# Editing a minibinder against a Bacillaceae DUF177 protein

The target was a DUF177 domain-containing protein from Bacillaceae, possibly a single domain of it.

Target sequence: MKISIQKIAHSDVFQFDEKVDISEIETWNNDIRQIDPVQVEGIATAQGDQITCQFTIKGKMILPCARTLIDVEYPFELEAVEVFSTNPYYNAEDESEIHPISGEVLDLEPYIKENVILEIPFRVYASEEQLREHALTAGEGWEVVSEEKKEESIDPRMKKLQSLFEDNDKKENQ

Starting binder, 69 residues in three helices: QTEEEKEEEIEEEIEEFYEELKKESPNSPLFRDLLQLFRKFFRMRKDAEGRLRRRILEKFRRQLFELLQ

Modelled complex:
């Protein structure tokens, strides 16, 4: 998804609304079995030597059920903000929040892909209806899943891991 | 110490915890979820550089806190 920098600069608020095929991310290291083209809707505004893109990404991906591996549809809608520098001599560090622009077009597609990758949930579960339909097609031997007790205690090592993040936060607050 | 150096130290500690958890072969649902979370984190991090790598670490932090609630 490419937007002319000149068109953005000529507009008070440049609006965009497009479907984007990002199926390439299916081949990246993740659990996505299939992802539909996403709807990308938002605005681009130029201020000084920066362009700010504010947009939503709406779509659907197919993920395996964490328990049964049955295909589960996961609809999503997320908001993103991406900032670009129009300075042709701007040289971003790897961790910079401001992206350089190559040439005279702004390309959102890499950042659309990143934001969607980060939206992948830790796990999804098939609905009870999907489980019943799967069991019927799998034949006899369906077993009613009994409710397991959820008795969990916090491992002391997990407290140490949590404190590692807390120390980092405290240092940043100074 | 730079923010990048701090992030590398945190990632090393995460790896150490993961290796310890694997050795124990934990039997509880919480430990199985933690092992899965670690595996997914390392899988996503493998191809990530720069800002994306940092954002993956932040996502892992949030997911870890959610699991431990």
């Amino acid at each position: 998804m490419k937007i002319s920098i000149q068109k953005i600069a000529h507009s008070d608020v440049f609006q965009f609304d497009e479907k984007v095929d990002i199926s390439e991310i299916e081949t990246w290291n993740n659990d996505i079995r299939q992802i539909d083209p996403v709807q990308v809707e938002g605005i681009a505004t130029a201020q000084g030597d920066q362009i700010t893109c504010q947009f939503t990404i709406k779509g659907k991906m197919i993920l395996p059920c964490a328990r049964t591996l049955i295909d589960v549809e996961y609809p999503f809608e997320l908001e993103a903000v991406e900032v670009f520098s129009t300075n042709p001599y701007y040289n971003a560090e790897d961790e910079s929040e401001i992206h350089p622009i190559s040439g005279e077009v702004l390309d959102l597609e890499p950042y659309i892909k990143e934001n969607v990758i980060l939206e992948i949930p830790f796990r999804v579960y098939a609905s009870e209806e999907q489980l019943r339909e799967h069991a019927l097609t799998a034949g006899e031997g369906w077993e009613v899943v009994s409710e397991e007790k959820k008795e969990e205690s916090i491992d002391p090592r997990m407290k140490k891991l949590q404190s590692l993040f807390e120390d980092n936060d405290k240092k940043e607050n100074q | 110490q730079t923010e990048e150096e701090k992030e590398e130290e945190i990632e090393e500690e995460i790896e150490e915890f993961y290796e310890e958890l694997k050795k124990e072969s934990p039997n509880s649902p919480l430990f199985r979820d933690l092992l899965q979370l670690f595996r997914k984190f390392f899988r996503m991090r493998k191809d990530a550089e720069g800002r994306l790598r940092r954002r993956i670490l932040e996502k892992f932090r949030r997911q870890l806190f959610e699991l431990l609630q």

The target's site included a hydrophobic helical patch (Met158, Leu161, Leu164, Phe165), a second helix (Glu114, Ile117, Leu118) leading to Phe122, a loop from Trp28 to Asp31, and an acidic stretch around Glu95.

All structures and binding effects here were predicted by computation, and none is an experimental finding. Every edit was made in the binder, and each mutant was compared with the parent, the best design up to that point.

## Leucine 37 to methionine, arginine 54 to glutamate

The predicted effect was negative, and the parent stayed. In helix 2, Met37 lay against target Phe122 as leucine had. In helix 3, Arg54 had formed a salt bridge with target Glu97, whereas Glu54 put a negative charge near target Glu95, the likelier liability.

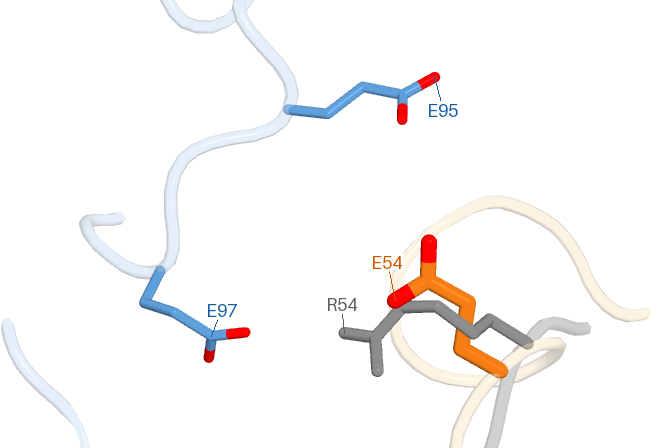
Arginine 54 to glutamate near Glu95 and Glu97, with the old side chain gray, the new one orange and target residues blue. Each close-up shows one of several predicted models, with close polar atoms joined by dashes; the text follows the consensus of the predictions, so the two can differ.

## Leucine 30 to alanine, aspartate 33 to tryptophan, arginine 51 to glutamate

This mutant had a strongly negative predicted effect and was dropped. It could not be placed reliably on the target. In the parent, helix 2 residues Leu30 and Asp33 had met target Glu152 and Arg123, while Arg51 in helix 3 paired with target Glu82, Glu97 and Glu114. Putting an acid among those glutamates plausibly caused repulsion, though no edit was isolated.

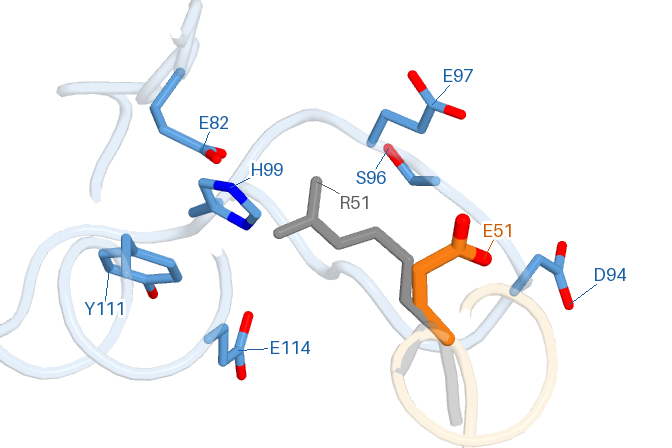
Arginine 51 to glutamate, with target Glu82, Glu97, His99 and Glu114.

## Phenylalanine 17 to isoleucine, leucine 52 to phenylalanine

Together these edits had a positive predicted effect, and the mutant became the parent. Ile17 in helix 1 kept the contacts with target Arg157 and Leu161. Phe52 in helix 3 added target Ile117 to leucine's partners, Glu114 and Leu118. The larger ring may have covered that helix better, although binder Arg51 lost its salt bridge to Glu114.

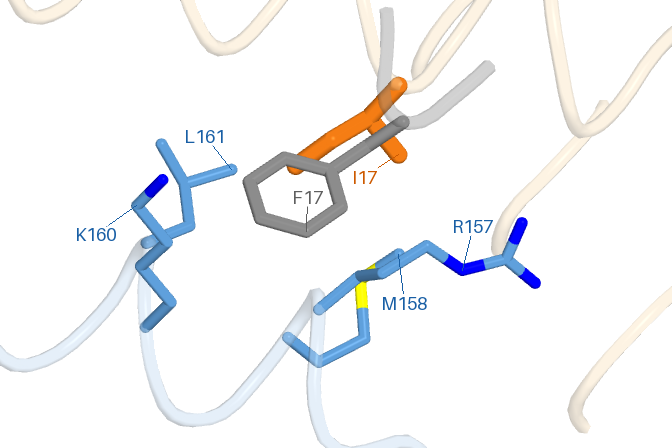
Phenylalanine 17 to isoleucine, with target Arg157, Met158, Lys160 and Leu161.

## Lysine 6 to arginine, asparagine 27 to aspartate

The predicted effect was neutral, so neither edit was kept. Arg6 in helix 1 reached target Asn168 and Lys171, where lysine had made no stable contact, but this brought no evident benefit. Loop position 27 stayed out of the interface.

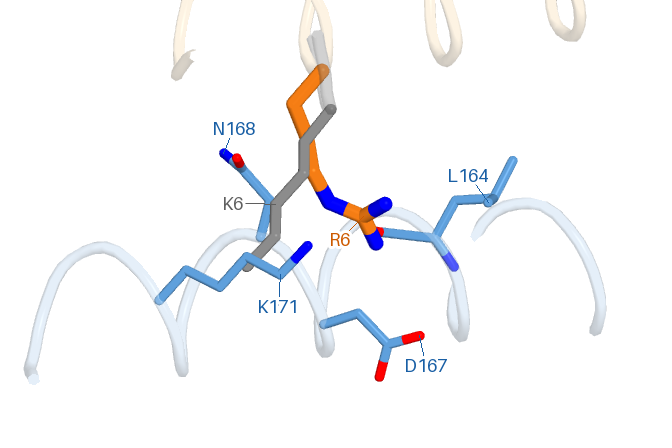
Lysine 6 to arginine, with target Asp167, Asn168 and Lys171.

## Leucine 37 to glutamine, leucine 67 to tryptophan

A large negative effect was predicted, and the pair was discarded. Both leucines, in helices 2 and 3, had rested on target Phe122. Their replacements still touched it, but the binder sat in a different pose. A polar amide and a bulky indole may have fitted poorly around that ring.

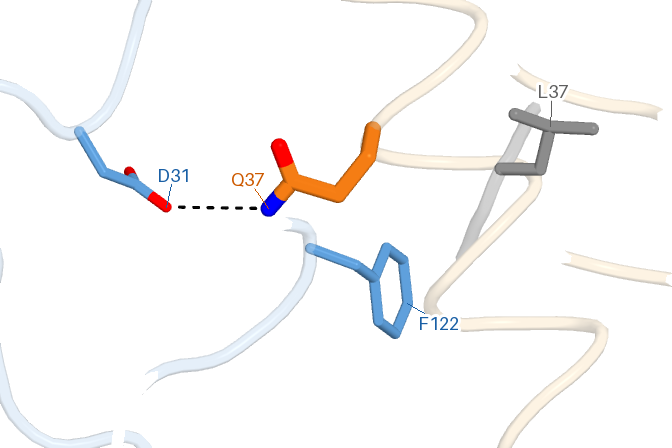
Leucine 37 to glutamine near target Asp31 and Phe122, with the old binder superposed on the new pose.

## Lysine 6 to arginine, glutamate 13 to lysine

These helix 1 edits made no appreciable predicted difference, and the parent stood. Arg6 only grazed target Asp167. Lys13 lost glutamate's salt bridge to target Lys160 but still lay against Leu161 and Leu164, suggesting that the bridge was dispensable.

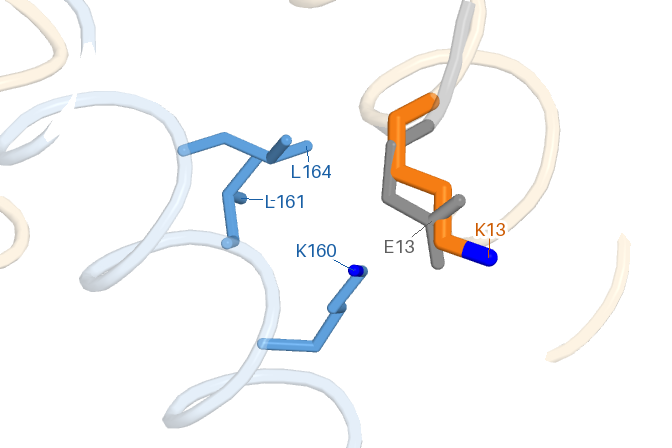
Glutamate 13 to lysine, with target Lys160, Leu161 and Leu164.

## Glutamate 24 to leucine, leucine 37 to tyrosine, arginine 43 to asparagine

The three edits were set aside after a negative predicted effect. Loop residue Leu24 traded a salt bridge with target Arg157 for a backbone hydrogen bond and packing on Arg157, Met158 and Leu161. In helix 2, Tyr37 added hydrogen bonds to the target backbone at Ile120 and Phe122, while Asn43 lost arginine's contact with target Asn30. The pose shifted and binder Ile10 left target Leu164 and Phe165, perhaps outweighing the gains.

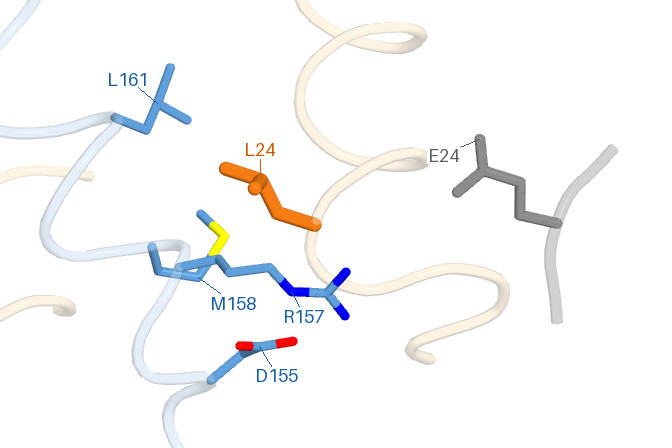
Glutamate 24 to leucine near target Arg157, Met158 and Leu161, with the old binder superposed on the new pose.

## Glutamate 24 to lysine, asparagine 27 to phenylalanine, phenylalanine 65 to leucine

Here the predicted effect was negative, leaving the parent in place. Lys24 gave up the salt bridge and scarcely reached the like-charged target Arg157, while Phe27 found no steady partner. In helix 3, Leu65 kept target Gln162 but lost the aromatic contact with Phe165. Either loss could have mattered.

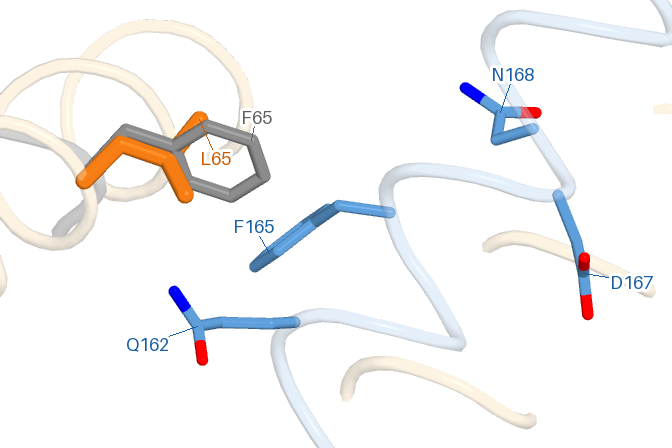
Phenylalanine 65 to leucine, with target Gln162 and Phe165.

## Alanine 48 to leucine, isoleucine 56 to leucine

The predicted effect was positive, and both edits were carried forward. Ala48, in the loop before helix 3, had no lasting target contact, whereas leucine reached Glu114 and Ile117. Within helix 3, Leu56 settled against target Leu118, which isoleucine had only brushed. Both probably helped bury the same target helix, though their shares were not separated.

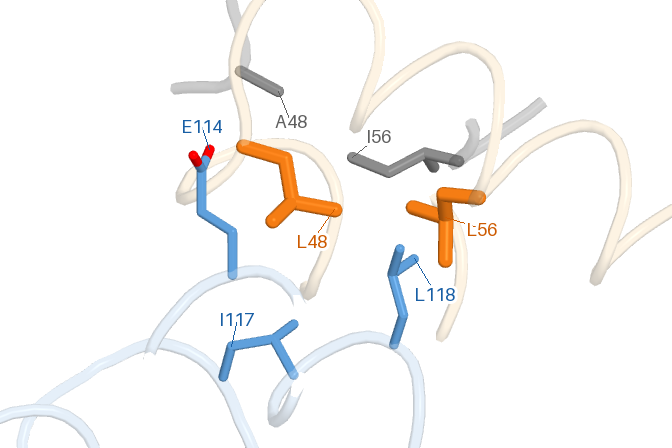
Alanine 48 to leucine and isoleucine 56 to leucine, with target Glu114, Ile117 and Leu118.

## Aspartate 33 to glutamate, phenylalanine 65 to leucine

This pair gave a negative predicted effect and was not retained. Glu33 preserved the salt bridge to target Arg123, but Leu65 again lost target Phe165. The repeated loss suggested that the ring at position 65 was useful, although binder Glu13 also lost its bridge to target Lys160.

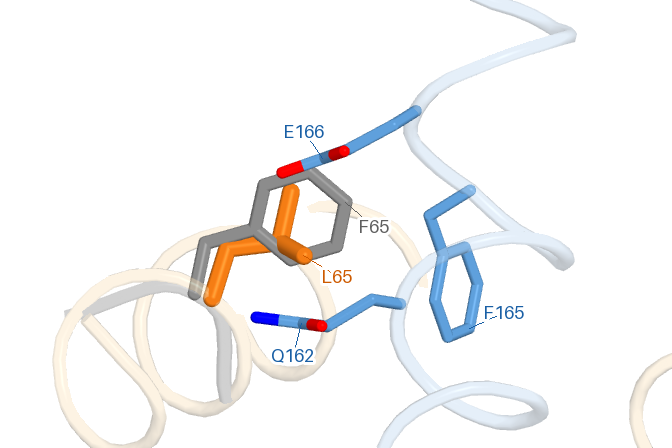
Phenylalanine 65 to leucine, with target Gln162, Phe165 and Glu166.

## Arginine 43 to tyrosine, phenylalanine 60 to leucine

The predicted effect was sharply negative, and the parent was kept. Arg43 had hydrogen-bonded to the target's Asn30 backbone and paired with Asp31, but tyrosine only lay against Asn29. In helix 3, Leu60 lost phenylalanine's contacts with target Leu161 and Phe165. The pose shifted, plausibly because two separate anchors weakened at once.

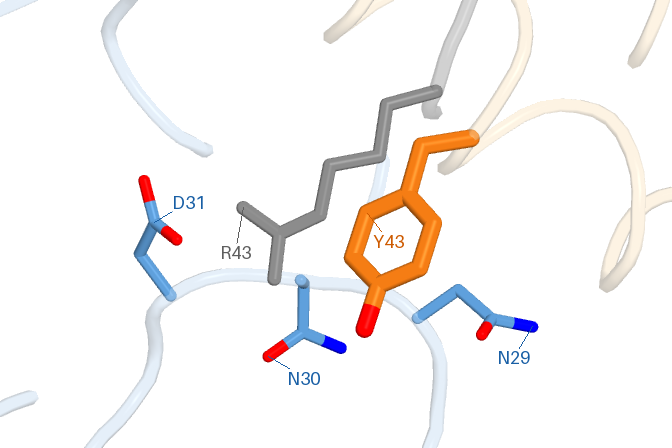
Arginine 43 to tyrosine, with target Asn29, Asn30 and Asp31.

## Glutamate 24 to glutamine, aspartate 47 to tyrosine, lysine 59 to tryptophan

These edits were rejected, with a large negative predicted effect. Uncharged Gln24 lost target Arg157. Tyr47 in helix 2 still touched target Trp28 and Asn29 but lacked aspartate's hydrogen bonds to Asn29. In helix 3, Trp59 gained target Phe122 and kept lysine's backbone bond to Ile120, but not that to Leu118. Aromatic packing apparently could not replace the polar contacts.

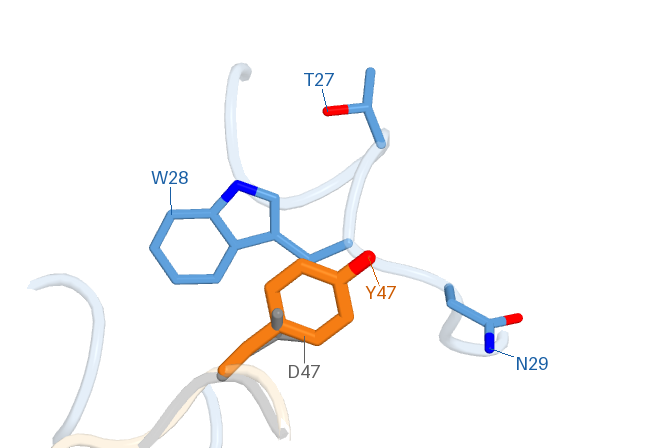
Aspartate 47 to tyrosine, with target Thr27, Trp28 and Asn29.

## Leucine 37 to isoleucine, arginine 43 to lysine

For these helix 2 edits the predicted effect was negative, and neither was adopted. Ile37 still met target Phe122, and Lys43 reproduced arginine's contacts with target Asn29, Asn30 and Asp31. Those contacts did not explain the result, but the pose shifted and binder Ile10 lost target Leu164 and Phe165.

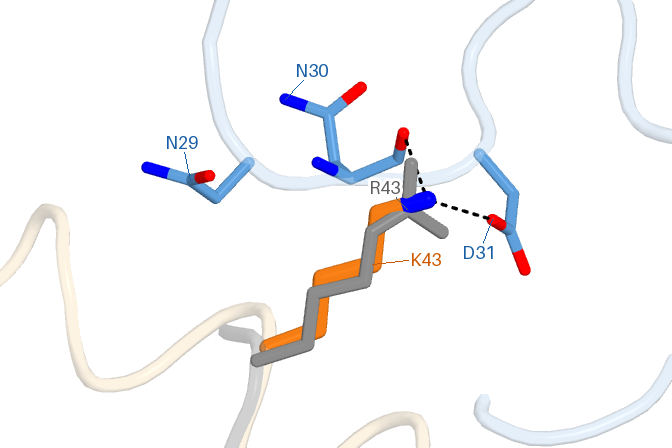
Arginine 43 to lysine, with target Asn29, Asn30 and Asp31.

## Phenylalanine 31 to histidine, methionine 44 to alanine, glutamate 49 to lysine

A positive effect was predicted, making this mutant the parent. In helix 2, position 31 had no steady target contact before or after, and Ala44 largely gave up methionine's packing on target Ile117 and Ile120. Loop residue Lys49 kept a backbone hydrogen bond to target Glu114, while binder Leu48 gained target Leu118. A positive charge near acidic Glu114 may have helped, but the contacts offered no clear explanation.

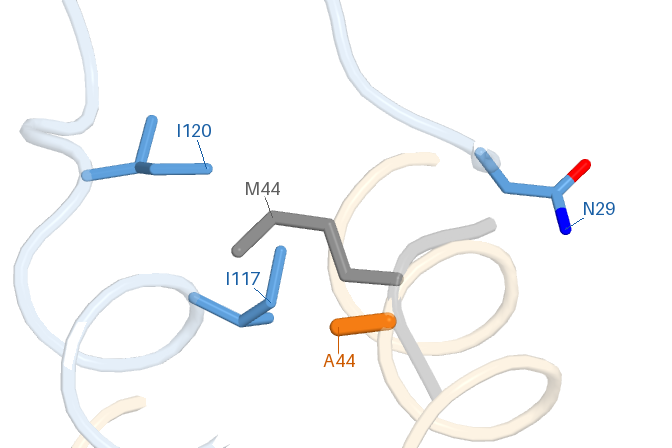
Methionine 44 to alanine, with target Asn29, Ile117 and Ile120.

## Isoleucine 10 to glutamate, proline 29 to serine, leucine 48 to alanine

The combination had a negative predicted effect and went no further. Glu10 in helix 1 stayed on target Leu164 and Phe165 and added a hydrogen bond to Asn168. Position 29 in helix 2 remained outside the interface. Ala48 lost target Glu114, Ile117 and Leu118, a likely cost, though a charge beside the hydrophobic patch may also have contributed.

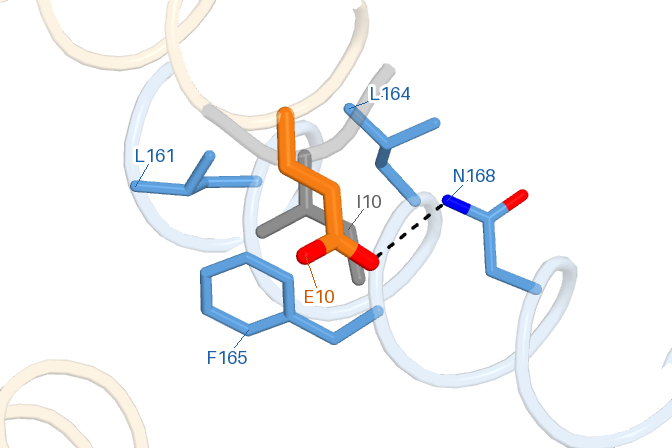
Isoleucine 10 to glutamate, with target Leu164, Phe165 and Asn168.

## Isoleucine 10 to glutamine, leucine 21 to phenylalanine, arginine 51 to phenylalanine

Overall the predicted effect was neutral, and the parent remained. In helix 1, Gln10 kept isoleucine's packing and added a hydrogen bond to the target's Leu164 backbone, while Phe21 firmed up faint contacts with target Arg157 and Met158. Phe51 exchanged arginine's interactions with target Asp94, His99, Tyr111 and Glu114 for packing on Ser96 and Glu97. Gains and losses may have cancelled.

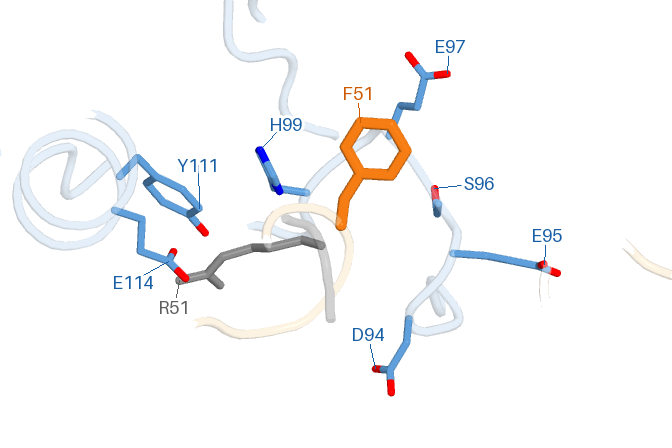
Arginine 51 to phenylalanine, with target Asp94, Ser96, Glu97, His99, Tyr111 and Glu114.

## Leucine 48 to tryptophan, leucine 68 to arginine

The predicted effect was strongly negative, and both edits were abandoned. Trp48 kept target Glu114 but swapped Ile117 and Leu118 for Trp28. At the end of helix 3, Arg68 lost leucine's contacts with target Met158 and Gln162. The pose shifted, suggesting that the added bulk, the charge or both fitted poorly.

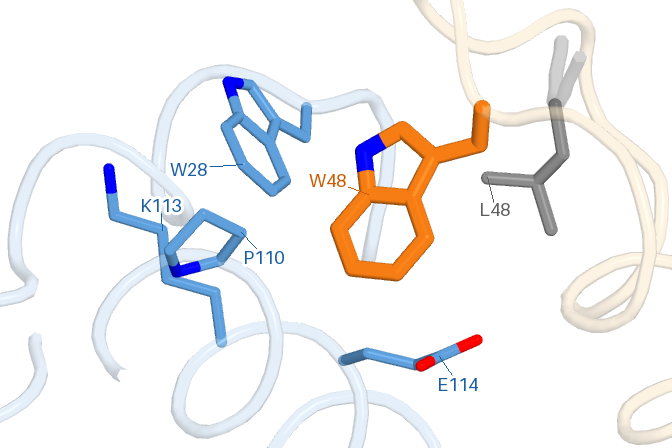
Leucine 48 to tryptophan near target Trp28 and Glu114, with the old binder superposed on the new pose.

## The final design and what the target wants

The best design carried Ile17, His31, Ala44, Leu48, Lys49, Phe52 and Leu56. Its predicted improvement over the start was large, and its interface was modelled with confidence.

Final sequence: QTEEEKEEEIEEEIEEIYEELKKESPNSPLHRDLLQLFRKFFRARKDLKGRFRRRLLEKFRRQLFELLQ

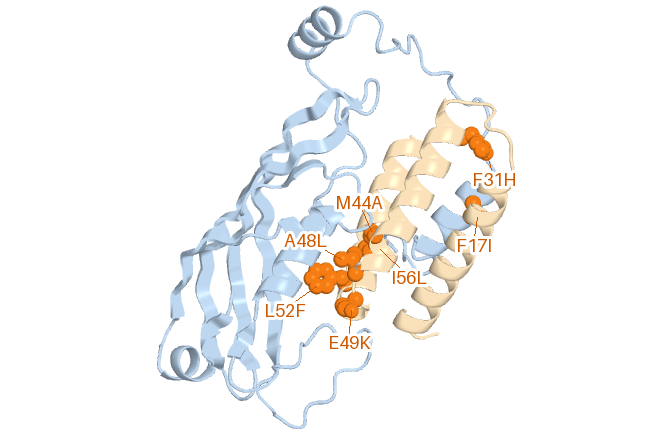
The final complex, with the target pale blue, the binder pale orange and side chains that differ from the start as orange spheres.

Because edits always came in groups, preferences at single positions remained inferences. The predictions favored hydrophobic cover on both target helices. Binder Leu48, Phe52 and Leu56 covered the stretch from Glu114 to Leu118, and leucine at 48 fared better than alanine or tryptophan. Binder Ile17, Phe60, Phe65 and Leu68 covered the patch from Met158 to Phe165, while Leu37 and Leu67 met target Phe122.

Around these, the predictions favored specific polar pairs: binder Glu24 with target Arg157, an acid at 33 with Arg123, Arg43 with Asn30 and Asp31, Asp47 with Asn29, and Lys59 with the backbone of Leu118 and Ile120. Binder positions 6, 13 and 27 appeared more tolerant.

The predictions disfavored acids at 51 or 54 facing the target's glutamates, smaller side chains at 60 or 65, a charge at 68, and aromatics in place of the polar residues at 43, 47 and 59. Every mutant that replaced Glu24, Leu37 or Arg43 had a negative predicted effect, even when the change was conservative.